User: Which surface of Streptomyces chorismate mutase does this nanobody cover?

Target: MSPAPGPAAVRAVRGGITVAEDSPRQIADATRTLVGELLVRNGLERDAVISLIFTCSPDLTSDTPALALREDGWEVPALCAADTAWSGAPARTVRVLAHVTSCGPLAPVYLGDCAPTRPVQSPA

Starting nanobody: QLQLVESGGGLVQAGGSMRLSCAASGTFWIVEMGWHRQAPGKQRELVAKIRVSSIEYDDSVKGRFTISRDNTKNTVYLQMNSLKVEDTAVYYCAALVVGRGIETYWGQGTQVTVSS

A model of the two together, with the target as the first chain:
Amino acid sequence: MSPAPGPAAVRAVRGGITVAEDSPRQIADATRTLVGELLVRNGLERDAVISLIFTCSPDLTSDTPALALREDGWEVPALCAADTAWSGAPARTVRVLAHVTSCGPLAPVYLGDCAPTRPVQSPA
Amino acid sequence: QLQLVESGGGLVQAGGSMRLSCAASGTFWIVEMGWHRQAPGKQRELVAKIRVSSIEYDDSVKGRFTISRDNTKNTVYLQMNSLKVEDTAVYYCAALVVGRGIETYWGQGTQVTVSS
């Protein structure tokens, strides 16, 4: 007896990537890499992605991550915001929060030296 | 469609070295590149694969083979040192691509023959 299909739930997954330098090409390449790994590692197709919220560290000023995805013909709702500037924040970092339709647990993706660097009380 | 072109195979004596190359033609969203091999009468098996921040090797080749990638040319390399007769196989380049879905593309394969 196969399980009855239930509605997939809206779930969130985070990620981040270190960018080699502040240039439009490097930001676009890093964004594609980050999102591609998010999709592959979590078994997600592009149609499962509802929205993407990017943040950029203050030292990334030459372009926005969302533009790269639009240039690839992916019309996902996306937004880019400035990251909080603080003394412990990793440099040249693009981060993402993705809202997706998924039936299973999702794993975060961090590429480069951008994973959270100190523990917090809540799961993350 | 994506095309993968392998080069560098051939005949080599045991203990020798060989370098394989694989170039991806076209503009594609490639997440992973790697090498698999298929010896006569055996199933195709992973040799090495490379993603932006991780490399994986089969245990049988660790310390002898090195994979690297030149992202500016979308080219992956496999440096094979200390070759053994049991490394004899057809070596296939593979690429994992994000398109409408997630798909694996394969090259035609290149023969590597290690003689004793």

Expert: The site is a mostly helical surface, with adjoining loops and a little strand, that mixes charged and nonpolar side chains. Every structure here, and every rise, fall or lack of change in binding, is computed rather than measured.

User: Numbering sequentially along each chain, what happens with the binder swaps Trp29 to Ile and Val31 to Tyr in CDR1?

Expert: Computed binding goes down, so the start remains the working design. Neither version has a reliable placement on the target, so contacts cannot explain the drop.

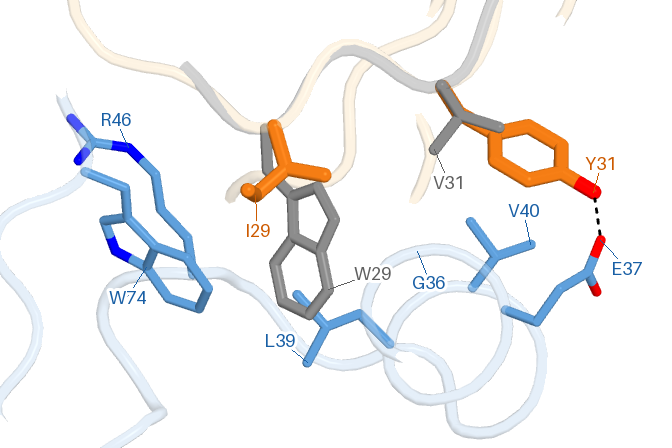
Trp29 to Ile and Val31 to Tyr near target Gly36, Val40 and Trp74, with the old binder laid onto the new pose, old side chains gray, new ones orange and target residues blue. These views use one predicted model apiece and draw its polar contacts as dashes; some don't hold up in repeat predictions, and the text doesn't count them.

User: What about Ser53 to Asp in CDR2?

Expert: Computed binding goes up, and Asp53 joins the working design. The nanobody now has a credible pose, in which the new carboxylate forms a salt bridge with target Arg41. That charge pair, unavailable to serine, plausibly helps position it at this stage.

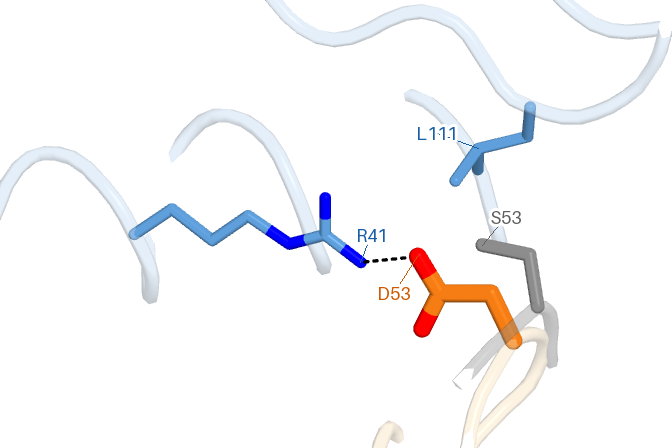
Ser53 to Asp beside target Arg41 and Leu111.

User: Arg51 to Asp in CDR2, with Val98 to Ile in CDR3?

Expert: This pair sends computed binding down. Arg51 bridges to target Glu37, while Val98 rests against target Gly36 and Leu39; after the swaps, the pose is uncertain. Repulsion between acids or crowding by isoleucine could be responsible.

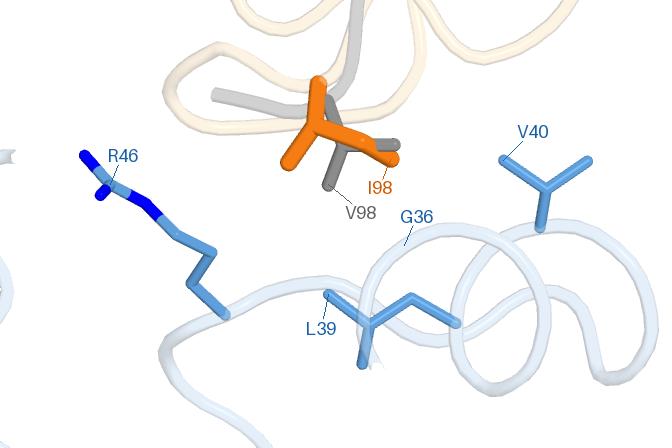
Val98 to Ile near target Gly36 and Leu39.

User: Thr27 to Tyr in CDR1, Val31 to Ile and Arg51 to Phe?

Expert: Computed binding goes down sharply. Beforehand, Thr27 grazes target Asp72 and Val31 nestles against target Gly36, Glu37 and Val40; afterward, no dependable pose remains. Phenylalanine cannot keep Arg51's salt bridge, but the three effects are inseparable.

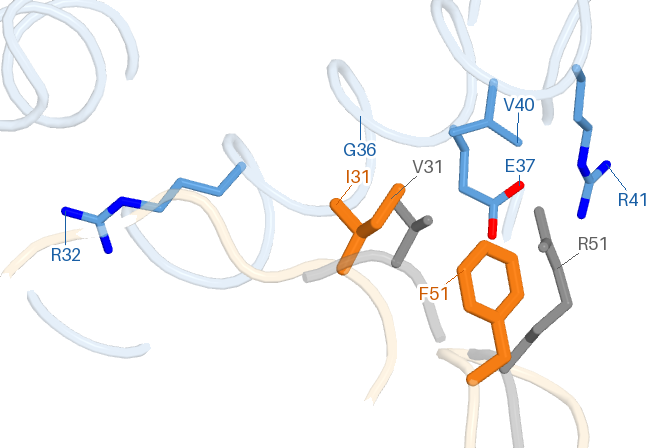
Val31 to Ile and Arg51 to Phe near target Gly36, Glu37 and Arg41.

User: And Val31 to Arg alone?

Expert: Computed binding goes far down. Valine's fit against the helix at target Gly36 gives way to an uncertain placement. Arginine is probably too large for that spot, despite the nearby acid, target Glu37.

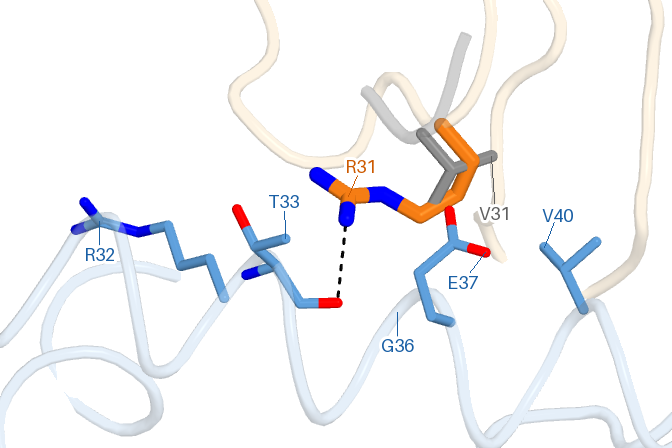
Val31 to Arg near target Gly36, Glu37 and Val40.

User: How do Val98 to Lys and Gly99 to Thr fare in CDR3?

Expert: They take computed binding down steeply. Val98 has nonpolar contacts and Gly99 brushes target Arg46, whereas the variant lacks a trustworthy pose. Lysine's charge may be unwelcome near that arginine, or threonine may restrict the loop.

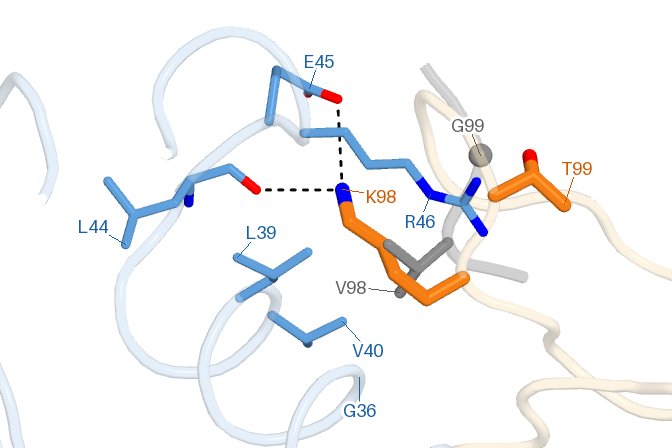
Val98 to Lys and Gly99 to Thr near target Leu39 and Arg46.

User: Trp29 to Leu with Gly99 to Ala?

Expert: Computed binding goes up, and both enter the working design. Tryptophan lies against target Arg32, Val35, Leu69, Asp72 and Trp74, hydrogen bonding to the aspartate; the smaller leucine meets target Arg32, Gly36 and Trp74. Ala99 gains a backbone hydrogen bond to target Arg46, while binder Asp53 comes near the like-charged target Glu37. These mixed changes do not clearly explain the gain.

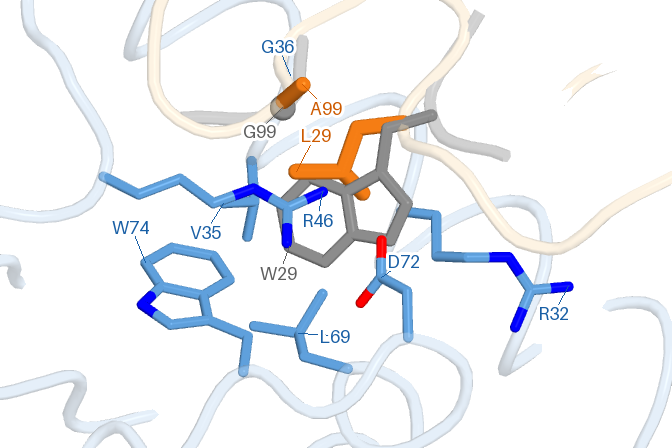
Trp29 to Leu and Gly99 to Ala near target Arg32, Arg46 and Trp74.

User: What does Val52 to Leu do in CDR2?

Expert: It drives computed binding far down. Valine fits among target Thr33, Glu37 and Leu111, but with leucine the placement becomes unreliable. Both are nonpolar, so size or branching is the likely problem.

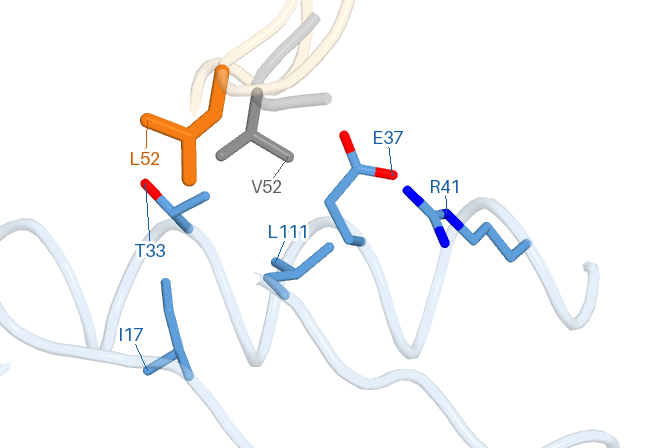
Val52 to Leu near target Thr33, Glu37 and Leu111.

User: Arg100 to Lys and Gly101 to Arg in CDR3?

Expert: Computed binding goes up, and both swaps carry forward. Position 100 trades its salt bridge with target Asp47 for glancing contacts, while Arg101 leans on target Glu45, which glycine only skims. A larger side chain beside that acid may outweigh the lost bridge, though neither swap is isolated.

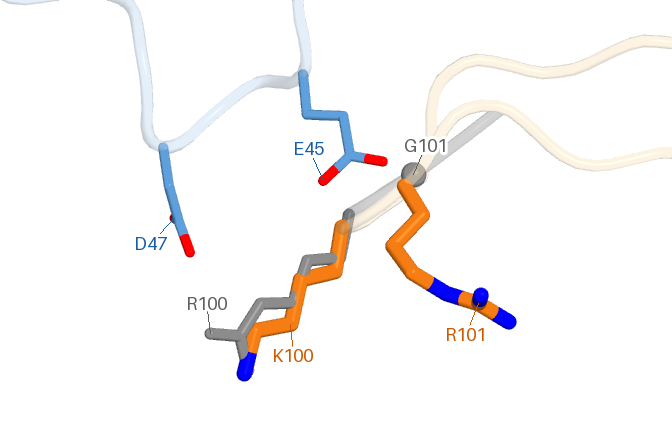
Arg100 to Lys and Gly101 to Arg beside target Glu45 and Asp47.

User: Leu29 to Tyr with Val98 to Phe?

Expert: Computed binding goes down heavily. Leu29 sits against target Arg32, Asp72 and Trp74, and Val98 touches target Leu39 while making a backbone hydrogen bond to target Arg46. With both rings present, the pose is doubtful. Crowding at position 98 is one possibility, but tyrosine may contribute.

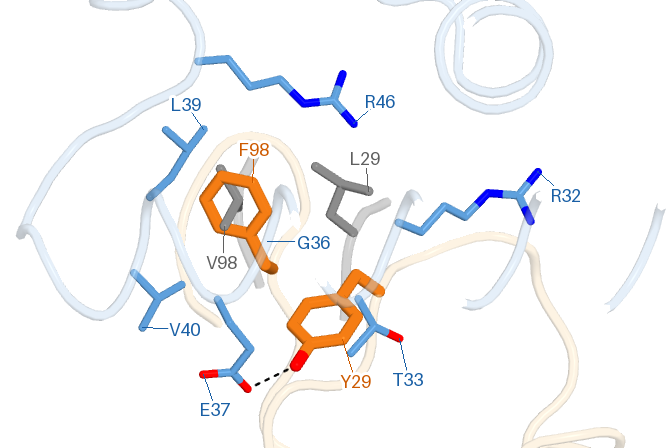
Leu29 to Tyr and Val98 to Phe near target Arg32, Leu39 and Arg46.

User: Thr27 to Arg, Lys100 to Asn and Arg101 to His?

Expert: Computed binding stays about level, so the working design stands. Arg27 adds a hydrogen bond to the backbone of target Glu71, His101 makes one to target Glu45, and Asn100 remains peripheral. Binder Phe28 loses its backbone hydrogen bond to target Asp72, perhaps offsetting those additions.

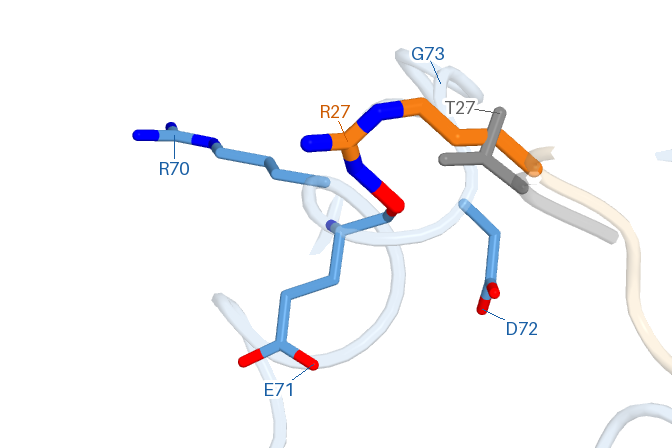
Thr27 to Arg beside target Glu71 and Asp72.

User: What about Leu29 to Arg?

Expert: Computed binding goes far down. Leucine's contacts with target Arg32, Asp72 and Trp74 give way to an unsettled placement. A positive charge probably sits badly beside the target's arginine.

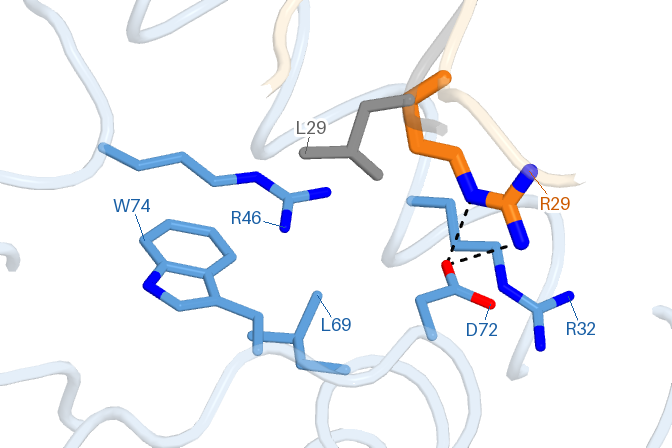
Leu29 to Arg near target Arg32, Asp72 and Trp74.

User: And Ala99 to Gly?

Expert: Computed binding is essentially unchanged, and alanine stays. The backbone hydrogen bond to target Arg46 fades to a light touch, and binder Thr27 leaves target Glu71, suggesting that neither contact matters much here.

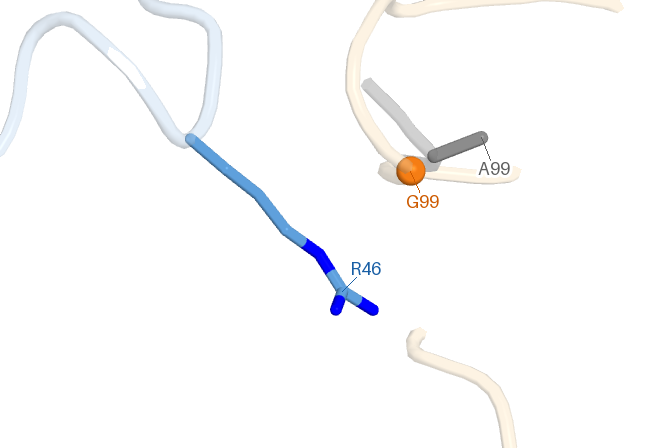
Ala99 to Gly beside target Arg46.

User: Leu29 to Trp with Arg51 to Tyr?

Expert: This trial takes computed binding down sharply. Tryptophan reaches more of the target than leucine, adding Val35, Gly36 and Leu69, but Tyr51 only grazes target Glu37, where arginine forms a salt bridge. Losing that bridge is a likely cost, although binder Thr27 and Phe28 also lose contacts.

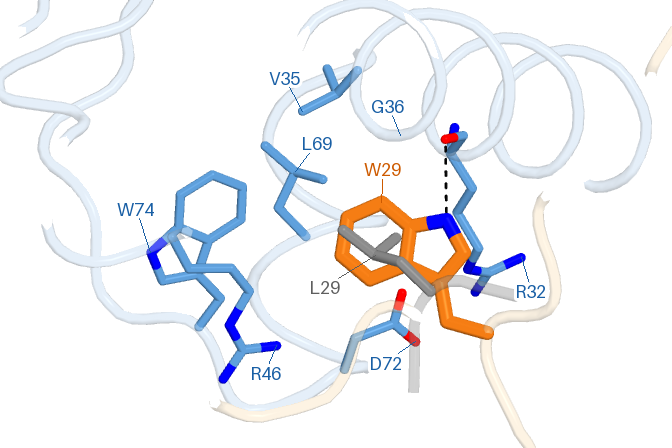
Leu29 to Trp near target Val35, Leu69 and Trp74.

User: Leu29 to Ile and Asp53 to Gly?

Expert: Computed binding holds roughly steady, and neither is kept. Isoleucine retains contact with target Arg32 and Trp74, while glycine gives up the bridge to target Arg41, so that bridge seems dispensable here. Relief of repulsion from target Glu37 may compensate, as may a new backbone hydrogen bond from binder Ile102 to target Glu45.

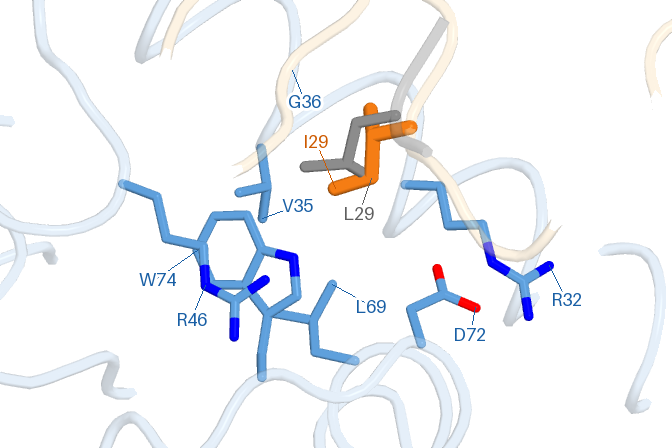
Leu29 to Ile near target Arg32 and Trp74.

User: Phe28 to Ala in CDR1, Leu29 to Trp and Ala99 to Gly?

Expert: Computed binding goes up, and all three join the working design. Position 28 loses its hydrogen bond to target Asp72, but Trp29 spreads onto target Val35, Gly36 and Leu69 and hydrogen bonds to the backbone of target Arg32. Gly99 keeps the bond to target Arg46. A smaller neighbor might help tryptophan settle, though the credit cannot be divided.

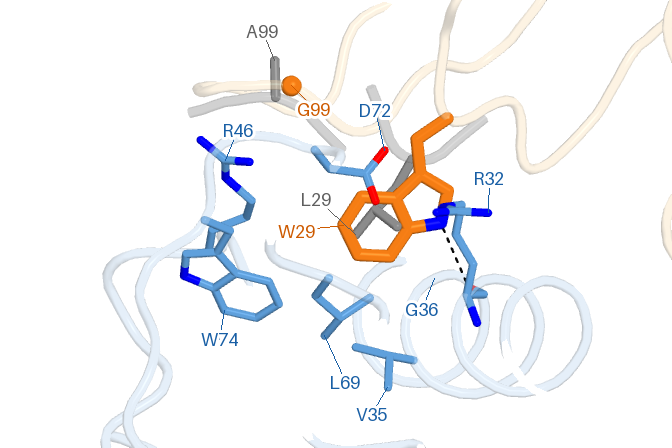
Leu29 to Trp and Ala99 to Gly near target Arg32, Arg46 and Trp74.

User: Trp29 to Leu, with Arg101 to Gly and Ile102 to Leu in CDR3?

Expert: Computed binding goes down steeply. Leu29 covers less surface, and Gly101 forfeits the salt bridge that arginine now makes with target Glu45. Ile102 lies against target Leu39, Val40 and Glu45, whereas leucine merely brushes the valine. Any of these losses could contribute.

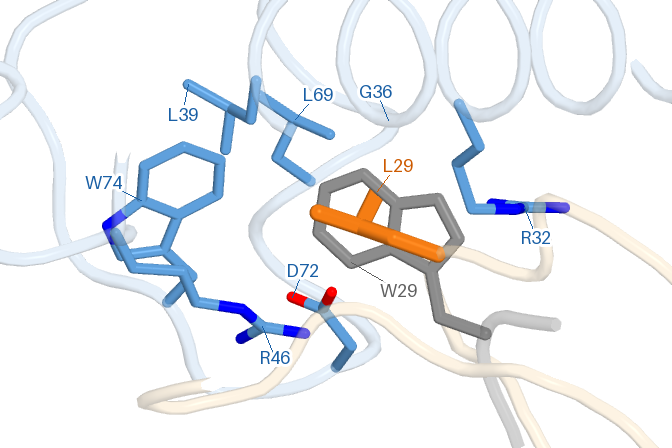
Trp29 to Leu near target Arg32, Arg46 and Trp74.

User: Arg51 to Trp and Val52 to Leu?

Expert: Together they send computed binding far down. Trp51 cannot bridge to target Glu37, and position 52 shifts from target Thr33, Glu37 and Leu111 to target Ile17. Binder Asp53 also loses its bridge to target Arg41, suggesting that the added bulk displaces CDR2.

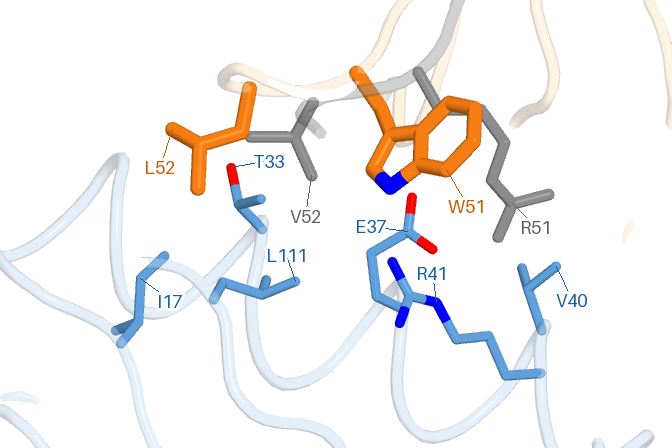
Arg51 to Trp and Val52 to Leu near target Ile17, Glu37 and Arg41.

User: Which design ranks best overall?

Expert: The one carrying Phe28 to Ala, Ser53 to Asp, Arg100 to Lys and Gly101 to Arg. Its computed binding is far above the start's, and its interface is confidently predicted.

Final nanobody: QLQLVESGGGLVQAGGSMRLSCAASGTAWIVEMGWHRQAPGKQRELVAKIRVDSIEYDDSVKGRFTISRDNTKNTVYLQMNSLKVEDTAVYYCAALVVGKRIETYWGQGTQVTVSS

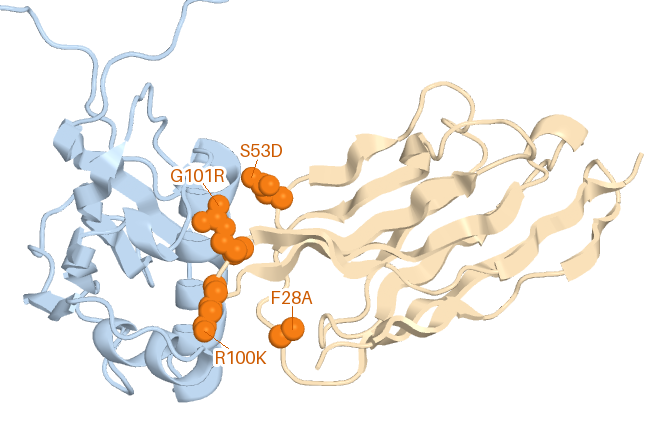
The whole final complex, with the target pale blue, the binder pale orange and side chains that differ from the start as orange spheres.

User: What does this target want from a binder?

Expert: The predictions favor compact valines at binder positions 31 and 52, against the helix bearing target Gly36 and Glu37, and Arg51 paired with that glutamate. Binder Asp53 beside target Arg41 is preferred to serine, though its bridge appears replaceable. Position 29 suits a hydrophobic side chain near target Arg32 and Trp74, with the choice of tryptophan or leucine depending on the other swaps. In CDR3, the best model sets Val98 and Gly99 against target Arg46, Arg101 against target Glu45, and the nonpolar Leu96 and Ile102 on target Val40.

The clearest things to avoid are arginine at 29 or 31 and leucine at 52. Every trial replacing Arg51 or Val98 also lowers computed binding, though always alongside other swaps.